# A nanobody against a SUI1 domain-containing protein

A methionine, with its flexible, sulfur-bearing side chain, projects from a helix of the target, a SUI1 domain-containing protein from Pseudobdellovibrionaceae. The site runs along that helix and onto a neighboring patch with a tyrosine, a proline and a phenylalanine.

Target sequence: MSGDNERKAFEAQQMLLIAEKKFVIVFRIEKNGRGGKTVTILDQLPAYDPFLKELTKELKAKCGVGGMHFIENGRGCIEIQGDKRDAIKKILDVKTIKYKGA

Starting nanobody: EVQLVESGGRLVRTGGSLRLSCAASGFTFSSYIMGWFRQAPGKEREVVAAIYPGDGSTTHASFVKGRFTISRDNAKNTVYLQMNSLKPEDTAVYYCAALSSTITSSLQIEAYWGQGTQVTVSS

In silico complex, binder last:
Amino acid sequence: MSGDNERKAFEAQQMLLIAEKKFVIVFRIEKNGRGGKTVTILDQLPAYDPFLKELTKELKAKCGVGGMHFIENGRGCIEIQGDKRDAIKKILDVKTIKYKGA
Amino acid sequence: EVQLVESGGRLVRTGGSLRLSCAASGFTFSSYIMGWFRQAPGKEREVVAAIYPGDGSTTHASFVKGRFTISRDNAKNTVYLQMNSLKPEDTAVYYCAALSSTITSSLQIEAYWGQGTQVTVSS
């Protein structure tokens, strides 16, 4: 049975990744929408919604822009409007969260 | 002071059974997710089973479903892992853990770990 029980087991594993900081965020820059507006993508995050929500909230507030998060293929992802890589990297450095990529 | 103390790990033969215990103190036991995790040499620590506060719902990793059962006794602040039909692949150090489901504003999950208890399953 892969329903609620398997989901909770996956969730506990994701919480472990967060607690021990055993993940590496992968940065990408993408152009989105009709105007080709730039977005900063943080990929490969633990797929735990409360964590993604809190990180996205902080990034939006400190970068002064919009953003969203989602879970895809068992991995968390955050979009932040604009090219905010440098600002975001400073925030992650303070939190001792590892990252790589563009 | 938070303490989690595992016990019950030992050498058993393939097909055998074993019951692990974890005595907890120093926190509100009934409000935490309690779990068993294991780590074999050269491998990362992985979830075995967890039991949630409130309704006491349980979950078990797919590799142990049907063989292991997690339970808790809130009156004794103790969580258990009943392990049946043991296989050599179950050989690992088994850790008791307490996890808060609340994310702090500093993006931390509060987690407490025991010292671990060795389970060895021989052929």
């Amino acid at each position: 049975m892969s329903g609620d029980n398997e989901r909770k087991a996956f969730e506990a594993q994701q919480m472990l990744l967060i607690a021990e900081k055993k993940f590496v965020i992968v940065f990408r820059i993408e152009k989105n929408g009709r105007g080709g507006k730039t977005v900063t993508i943080l990929d490969q995050l633990p797929a735990y919604d409360p964590f993604l929500k809190e990180l996205t909230k902080e990034l939006k507030a400190k970068c002064g822009v919009g953003g969203m998060h989602f879970i895809e293929n068992g991995r968390g992802c955050i979009e932040i409007q604009g090219d905010k890589r440098d600002a975001i990297k400073k925030i992650l450095d303070v939190k001792t969260i590892k990252y790589k990529g563009a | 002071e938070v303490q989690l103390v595992e016990s019950g790990g030992r050498l058993v033969r393939t097909g055998g059974s074993l019951r692990l215990s974890c005595a907890a103190s120093g926190f509100t036991f009934s409000s935490y997710i309690m779990g068993w995790f294991r780590q074999a040499p050269g491998k990362e620590r992985e979830v075995v089973a967890a039991i949630y506060p409130g309704d006491g719902s349980t979950t078990h990793a797919s590799f142990v479903k049907g063989r292991f059962t997690i339970s808790r006794d809130n009156a004794k602040n103790t969580v258990y892992l009943q392990m049946n039909s043991l296989k050599p692949e179950d050989t690992a150090v088994y850790y008791c853990a307490a996890l808060s489901s609340t994310i702090t504003s500093s993006l931390q999950i509060e987690a407490y770990w025991g010292q671990g208890t060795q389970v060895t399953v021989s052929s």

Every verdict on binding here rests on computed structures and interfaces, with no experiment behind it. Numbering is sequential along each chain and follows no antibody scheme.

At the start, the binder's CDR2 loop lies along target Asn5, Lys8, Ala9 and Glu11. CDR1 and CDR3 meet at the methionine, target Met15, and CDR3 extends over target Tyr48, Pro50 and Phe51. The binder's framework contacts target Gln13, Leu16 and Glu20. Each design makes one or more swaps in the template, the best binder so far, and is compared with it.

## CDR1 and CDR3 around the methionine and the aromatic patch

What happens on swapping isoleucine 33 to valine in CDR1?

Prediction: The design ranks better and becomes the template. Valine is one carbon smaller, yet rests against target Met15 as isoleucine does. A salt bridge also appears between binder Glu44 and target Lys22, so a small shift in the binder's seating may be responsible.

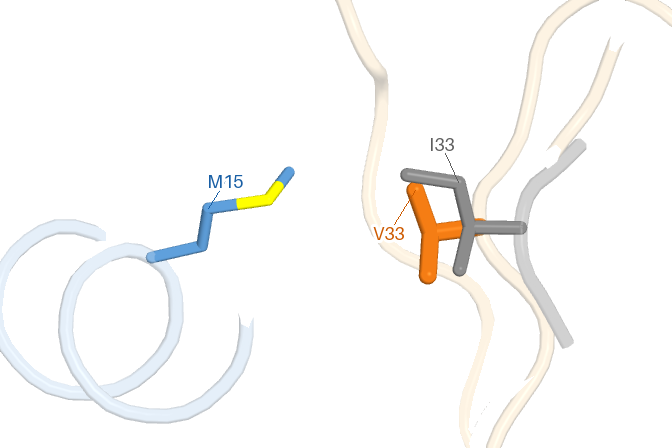
Isoleucine 33 to valine beside target Met15, with the old side chain gray, the new one orange and the target blue. These views use one predicted model apiece and draw its polar contacts as dashes; a bond that most other predictions lack is treated as absent in the text.

How does the design fare with leucine 107 to glycine in CDR3?

Prediction: It ranks about the same, and the template keeps leucine. Leu107 lies against target Glu54, Leu55 and Lys95, whereas glycine only grazes Phe51 and Lys95. New contacts may compensate: binder Ile103 reaches target Glu54, and binder Ser106 makes a backbone hydrogen bond to target Lys95.

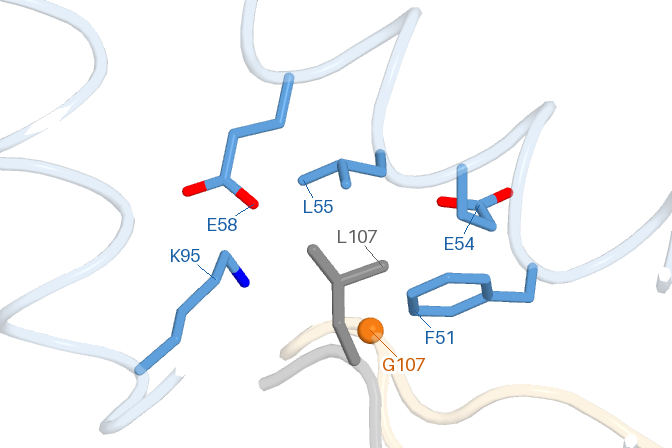
Leucine 107 to glycine, with target Phe51, Glu54, Leu55 and Lys95.

What follows from swapping serine 100 to valine, also in CDR3?

Prediction: Computed binding is essentially unchanged, so serine stays. Both side chains merely brush target Met15. A more hydrophobic residue presumably offers little when it covers so little of the target.

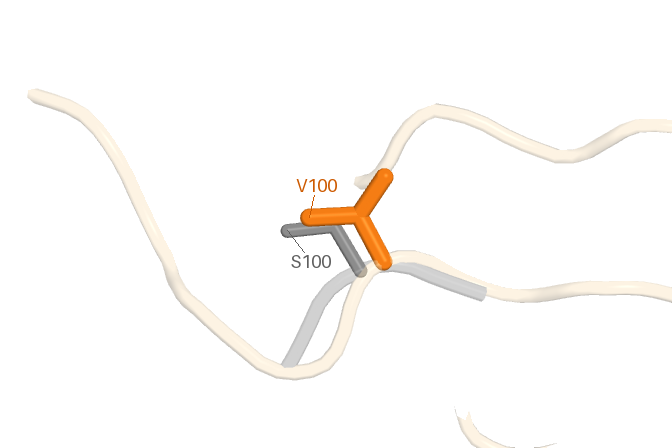
Serine 100 to valine, with no target residue near enough to draw.

Next door, what is the effect of leucine 99 to histidine?

Prediction: The design is a far poorer predicted binder and is dropped. Leu99 presses against target Met15, a good match of nonpolar side chains. With histidine, the binder has no reliable placement on the target. A rigid, polar ring may be costly to bury here.

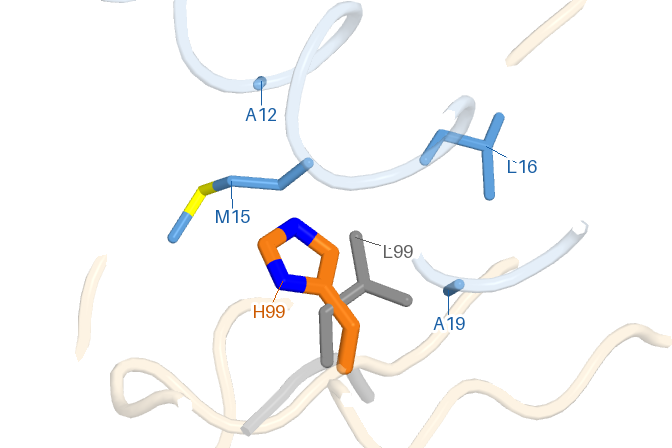
Leucine 99 to histidine, with target Ala12, Met15, Leu16 and Ala19.

What if leucine 99 to aspartate is combined with isoleucine 109 to histidine?

Prediction: Computed binding goes down sharply, and neither swap is kept. In the template both residues touch target Met15, and Ile109 also covers target Ile18, Ala19 and Tyr48. The new complex is too uncertain to read contacts from. Charged and polar groups probably suit this greasy surface badly, though the blame cannot be divided between the swaps.

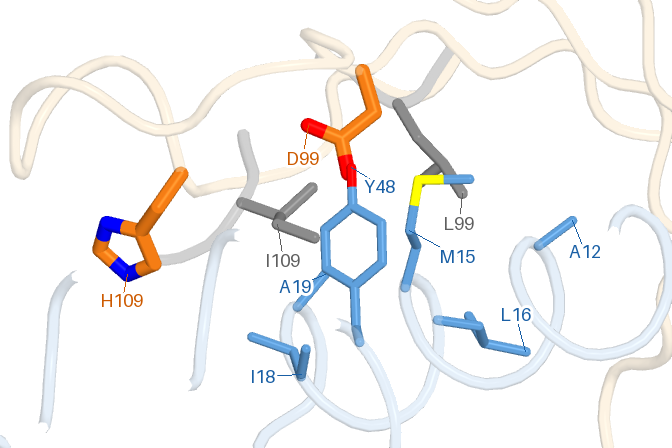
Leucine 99 to aspartate and isoleucine 109 to histidine, with target Met15, Ile18, Ala19 and Tyr48.

How does isoleucine 103 to leucine compare with the template?

Prediction: The predicted effect is positive, and Leu103 is carried forward. Isoleucine contacts target Tyr48, Pro50 and Phe51, while leucine keeps Pro50 and Phe51 and gives up Tyr48. These contacts do not explain the gain. Moving the branch away from the backbone may let the side chain settle more comfortably.

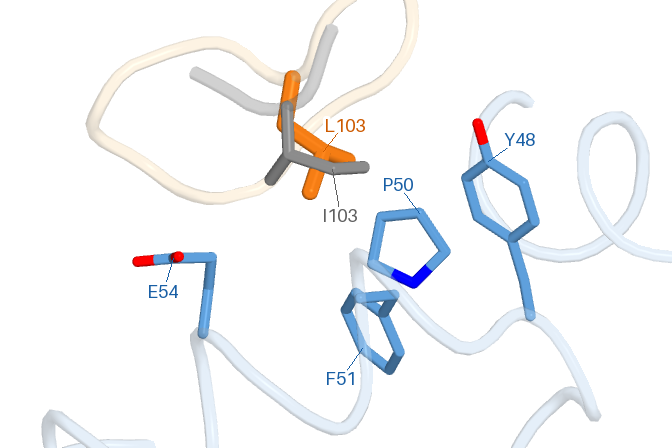
Isoleucine 103 to leucine, with target Tyr48, Pro50, Phe51 and Glu54.

At the same position, what does leucine 103 to tyrosine do?

Prediction: It ranks far worse, so leucine remains. Tyrosine still meets target Pro50 but loses Phe51, and binder Val47 parts from target Gln13. The long, flat ring may not fit the space that leucine occupies, even with aromatic target residues nearby.

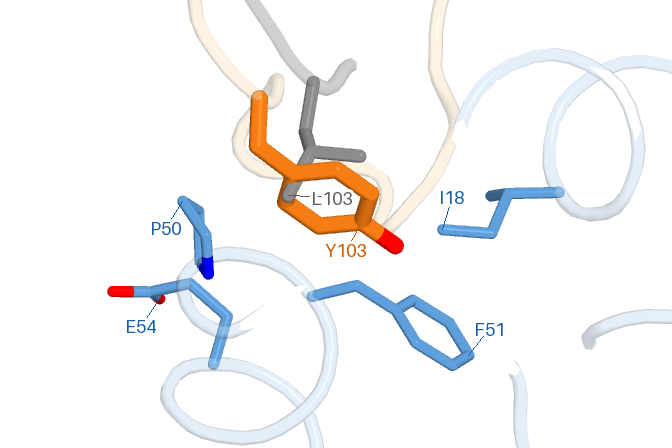
Leucine 103 to tyrosine, with target Ile18, Pro50, Phe51 and Glu54.

What comes of swapping leucine 107 to tryptophan?

Prediction: The swap is predicted to destabilize the complex and is not kept. Tryptophan retains leucine's contacts with target Phe51, Glu54 and Leu55, also touches Ile91, Lys95 and Ile97, and hydrogen bonds to Glu58. Elsewhere, binder Val33 gains contact with target Met15, while binder Thr59 loses its packing against target Asn5. The bulky ring may shift the binder enough to outweigh its wider reach.

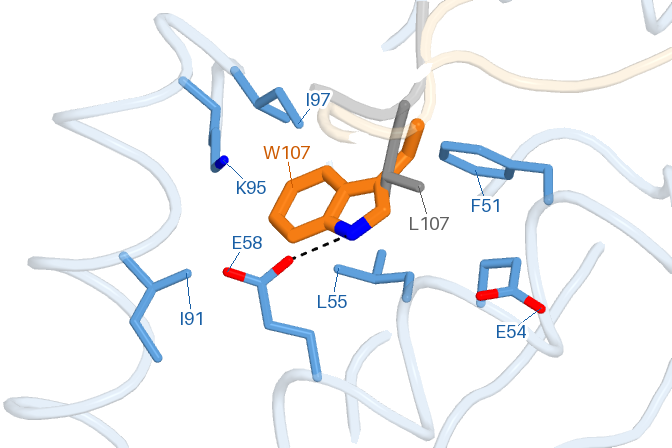
Leucine 107 to tryptophan, with target Phe51, Glu54, Leu55, Glu58 and Lys95.

## CDR2 along the first helix, and the middle of CDR3

What results from pairing tyrosine 52 to tryptophan with threonine 59 to tyrosine?

Prediction: Computed binding goes up, and both swaps enter the template. Trp52 loses tyrosine's hydrogen bond to the backbone of target Lys8, but keeps the one to Glu11 and spreads across Lys8, Glu11 and Ala12. Tyr59 leans on target Asn5 and Ala9 without threonine's hydrogen bonds. Binder Val47, Ser57 and Trp113 lose interactions with target Gln13, Lys8 and Leu16, respectively. This design alone cannot show which swap helps.

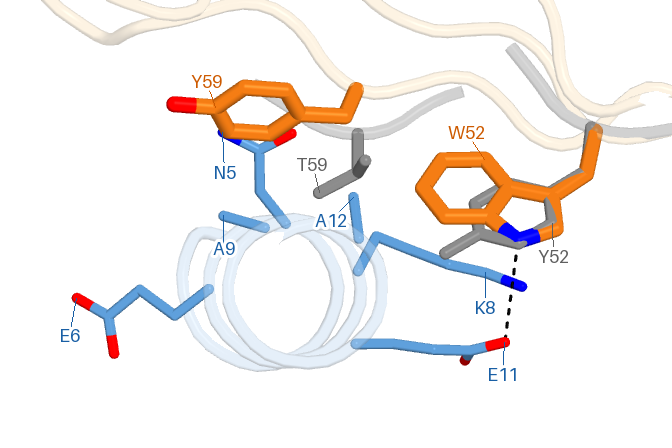
Tyrosine 52 to tryptophan and threonine 59 to tyrosine, with target Asn5, Lys8, Ala9, Glu11 and Ala12.

Where does tryptophan 52 to glutamine leave the design?

Prediction: It is a poorer predicted binder, and tryptophan stays. Glutamine holds no lasting contact where the ring covered target Lys8, Glu11 and Ala12. Binder Tyr59 and His60 also lose their hold on target Asn5, although binder Trp113 regains target Leu16. A broad ring seems to steady CDR2 against the helix.

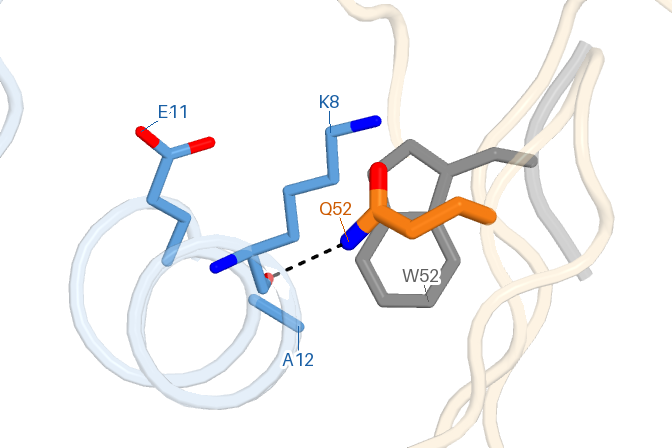
Tryptophan 52 to glutamine, with target Lys8, Glu11 and Ala12.

Back in CDR3, what do serine 100 to isoleucine and leucine 103 to tryptophan do together?

Prediction: The predicted effect is strongly negative, and the template stands. There, Ser100 skims target Met15 and Leu103 sits against target Pro50, Phe51 and Glu54. The new design yields no trustworthy arrangement. Crowding at position 103 would agree with the tyrosine result, but Ile100 may also contribute.

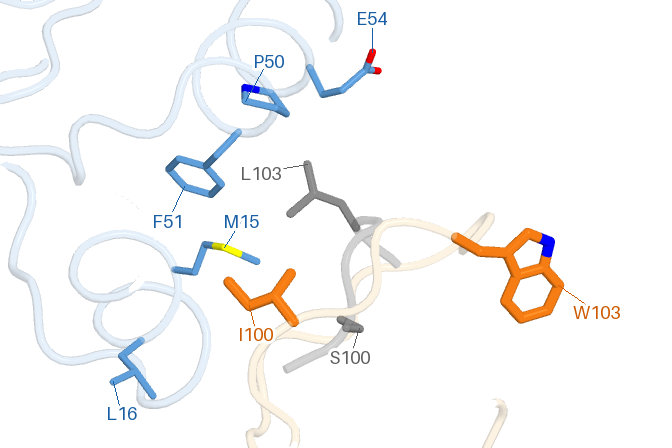
Serine 100 to isoleucine and leucine 103 to tryptophan, laid onto the template's pose, with target Met15, Pro50, Phe51 and Glu54.

What is the outcome of serine 57 to arginine in CDR2?

Prediction: The design ranks worse and is set aside. Serine hardly reaches target Lys8, while arginine lies against target Asp4 and forms a salt bridge with it. However, binder Trp52 loses its hydrogen bond to target Glu11, and binder Tyr59 and Gln108 come away from target Asn5 and Lys21. A charge pair at the rim probably cannot repay those losses.

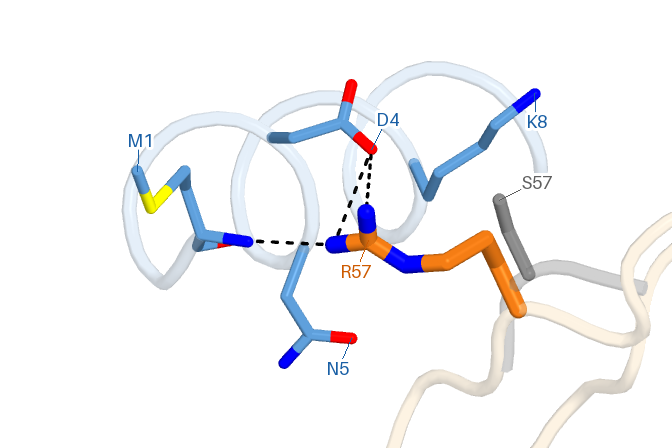
Serine 57 to arginine, with target Met1, Asp4, Asn5 and Lys8.

What happens with tyrosine 59 to threonine, which restores the starting residue?

Prediction: This is a better predicted binder and the new template. Where tyrosine only rested on the helix, threonine hydrogen bonds to the backbone of target Asn5 and Ala9 and to the Asn5 side chain. Binder Val47, Ser57 and Trp113 recover their interactions, though Trp52 loses its bond to target Glu11. Only Trp52 survives from the paired CDR2 swap, so that gain can now be credited to it.

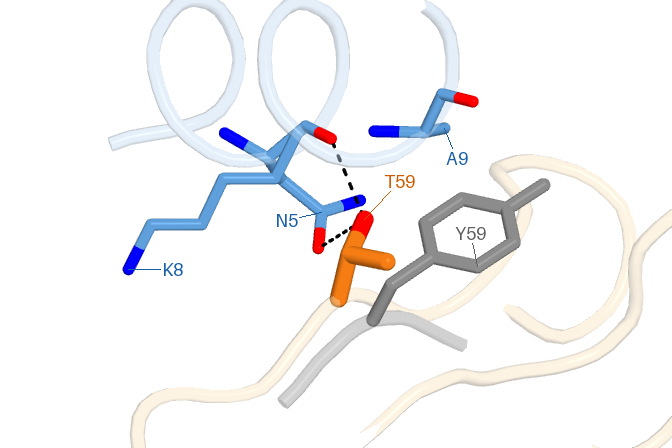
Tyrosine 59 to threonine, with target Asn5, Lys8 and Ala9.

On this template, what does leucine 107 to glycine do?

Prediction: Computed binding goes down, so Leu107 is retained. Leucine's packing against target Phe51, Glu54, Leu55 and Lys95 shrinks to a faint touch on Phe51. Binder Ser106 again bonds to target Lys95, but position 103, now leucine, gains nothing this time. That may be why a swap that was neutral in another template now has a cost.

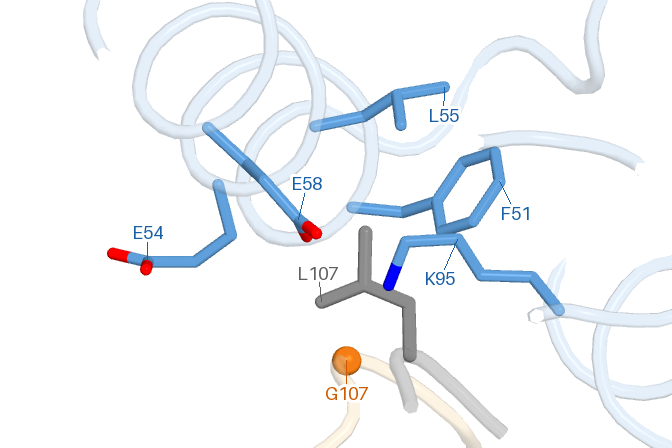
Leucine 107 to glycine, with target Phe51, Glu54, Leu55 and Lys95.

How does threonine 59 to tryptophan fare?

Prediction: It is predicted to destabilize the complex greatly, and threonine stays. Like tyrosine, tryptophan touches target Asn5 and Ala9 but forfeits threonine's hydrogen bonds. Binder His60 loses its backbone bond to target Asn5, and binder Val47 and Trp52 lose packing against target Gln13 and Glu11. A small hydroxyl-bearing residue apparently lets CDR2 approach the helix more closely than either ring does.

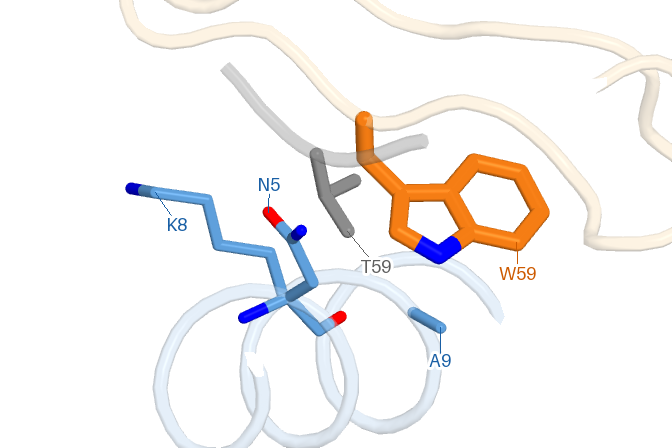
Threonine 59 to tryptophan, with target Asn5, Lys8 and Ala9.

## The helix face on either side of the methionine

What is the effect of alanine 111 to leucine, near the end of CDR3?

Prediction: The swap is predicted to stabilize the complex and joins the template. Alanine scarcely reaches target Ala19, whereas leucine covers Leu16, Ala19 and Glu20. Binder Leu99 now meets target Leu16 too, and Trp52 regains its bond to target Glu11. Binder Val47 releases target Gln13, and binder Trp113 releases target Leu16 and Glu20. Filling a largely nonpolar gap seems worth that trade.

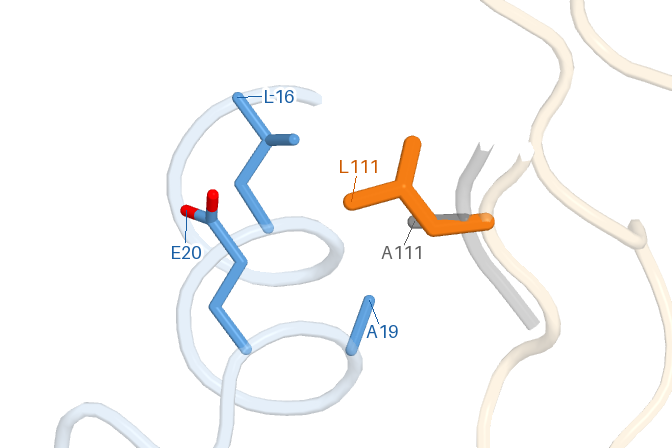
Alanine 111 to leucine, with target Leu16, Ala19 and Glu20.

What follows when tryptophan 52 to tyrosine accompanies serine 101 to proline?

Prediction: The predicted effect is negative, and neither swap is adopted. Tyr52 hydrogen bonds to target Glu11 and the Lys8 backbone, but lacks tryptophan's packing against Glu11 and Ala12. Pro101 makes a backbone hydrogen bond to target Tyr48, which serine only grazes. The smaller ring is a plausible cause given the earlier designs, but proline's share is untested.

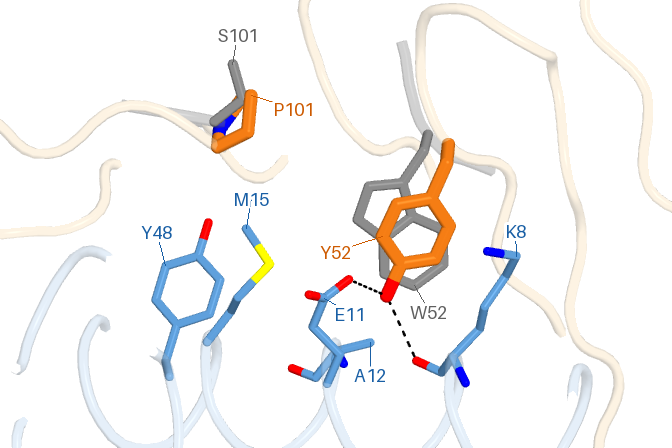
Tryptophan 52 to tyrosine and serine 101 to proline, with target Lys8, Glu11, Ala12 and Tyr48.

How does the design respond to isoleucine 109 to tryptophan?

Prediction: It ranks far worse, so isoleucine is kept. Tryptophan holds target Ile18 and Tyr48 and reaches Phe51, but abandons Met15 and Ala19. Binder Trp52 and Leu99 also lose target Glu11 and Leu16, respectively. The ring is probably too large for this niche and pushes the binder away from the helix.

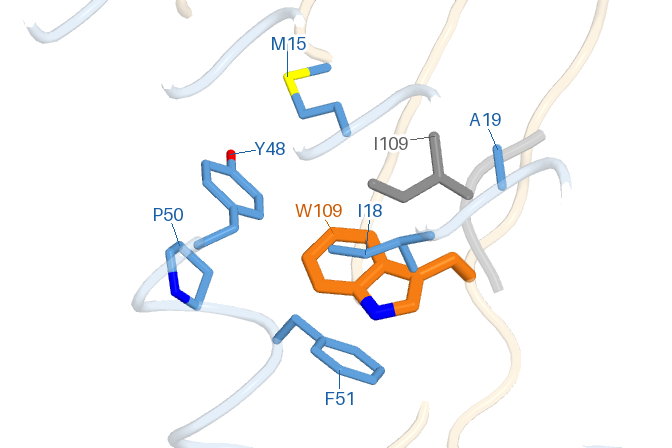
Isoleucine 109 to tryptophan, with target Met15, Ile18, Ala19, Tyr48 and Phe51.

## The whole interface

The best design overall carries isoleucine 33 to valine, tyrosine 52 to tryptophan, isoleucine 103 to leucine and alanine 111 to leucine. It is a far better predicted binder than the start, and its interface is modelled with confidence.

Final nanobody: EVQLVESGGRLVRTGGSLRLSCAASGFTFSSYVMGWFRQAPGKEREVVAAIWPGDGSTTHASFVKGRFTISRDNAKNTVYLQMNSLKPEDTAVYYCAALSSTLTSSLQIELYWGQGTQVTVSS

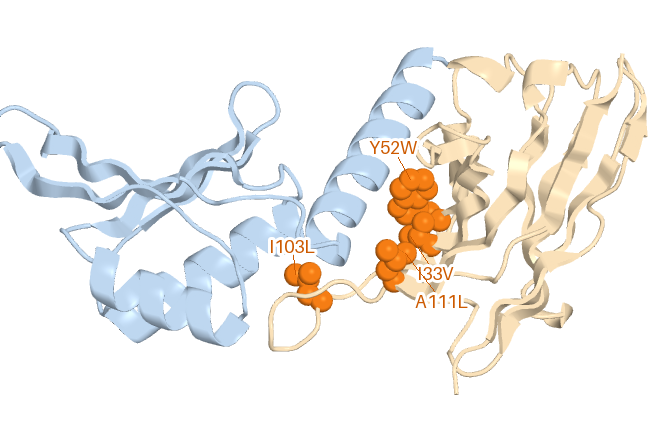
The final complex, with the target pale blue, the binder pale orange and side chains that differ from the start as orange spheres.

The predictions favor medium-sized aliphatic side chains over the target's Met15, Leu16, Ile18 and Ala19, supplied by binder Leu99, Ile109 and Leu111, with valine preferred to isoleucine at nearby position 33. Around target Phe51, they favor leucine at binder positions 103 and 107, although the value of Leu107 depends on the template. Near the start of the helix, they favor a broad tryptophan ring at binder position 52 and a small, hydrogen-bonding threonine at 59.

They disfavor polar or charged replacements for binder Leu99, glutamine at 52, arginine at 57, and large aromatic rings at 59, 103, 107 and 109. Added bulk is favored where there appears to be room for it, at 52 and 111, and a new contact is expected to help only when it outweighs what it disturbs elsewhere.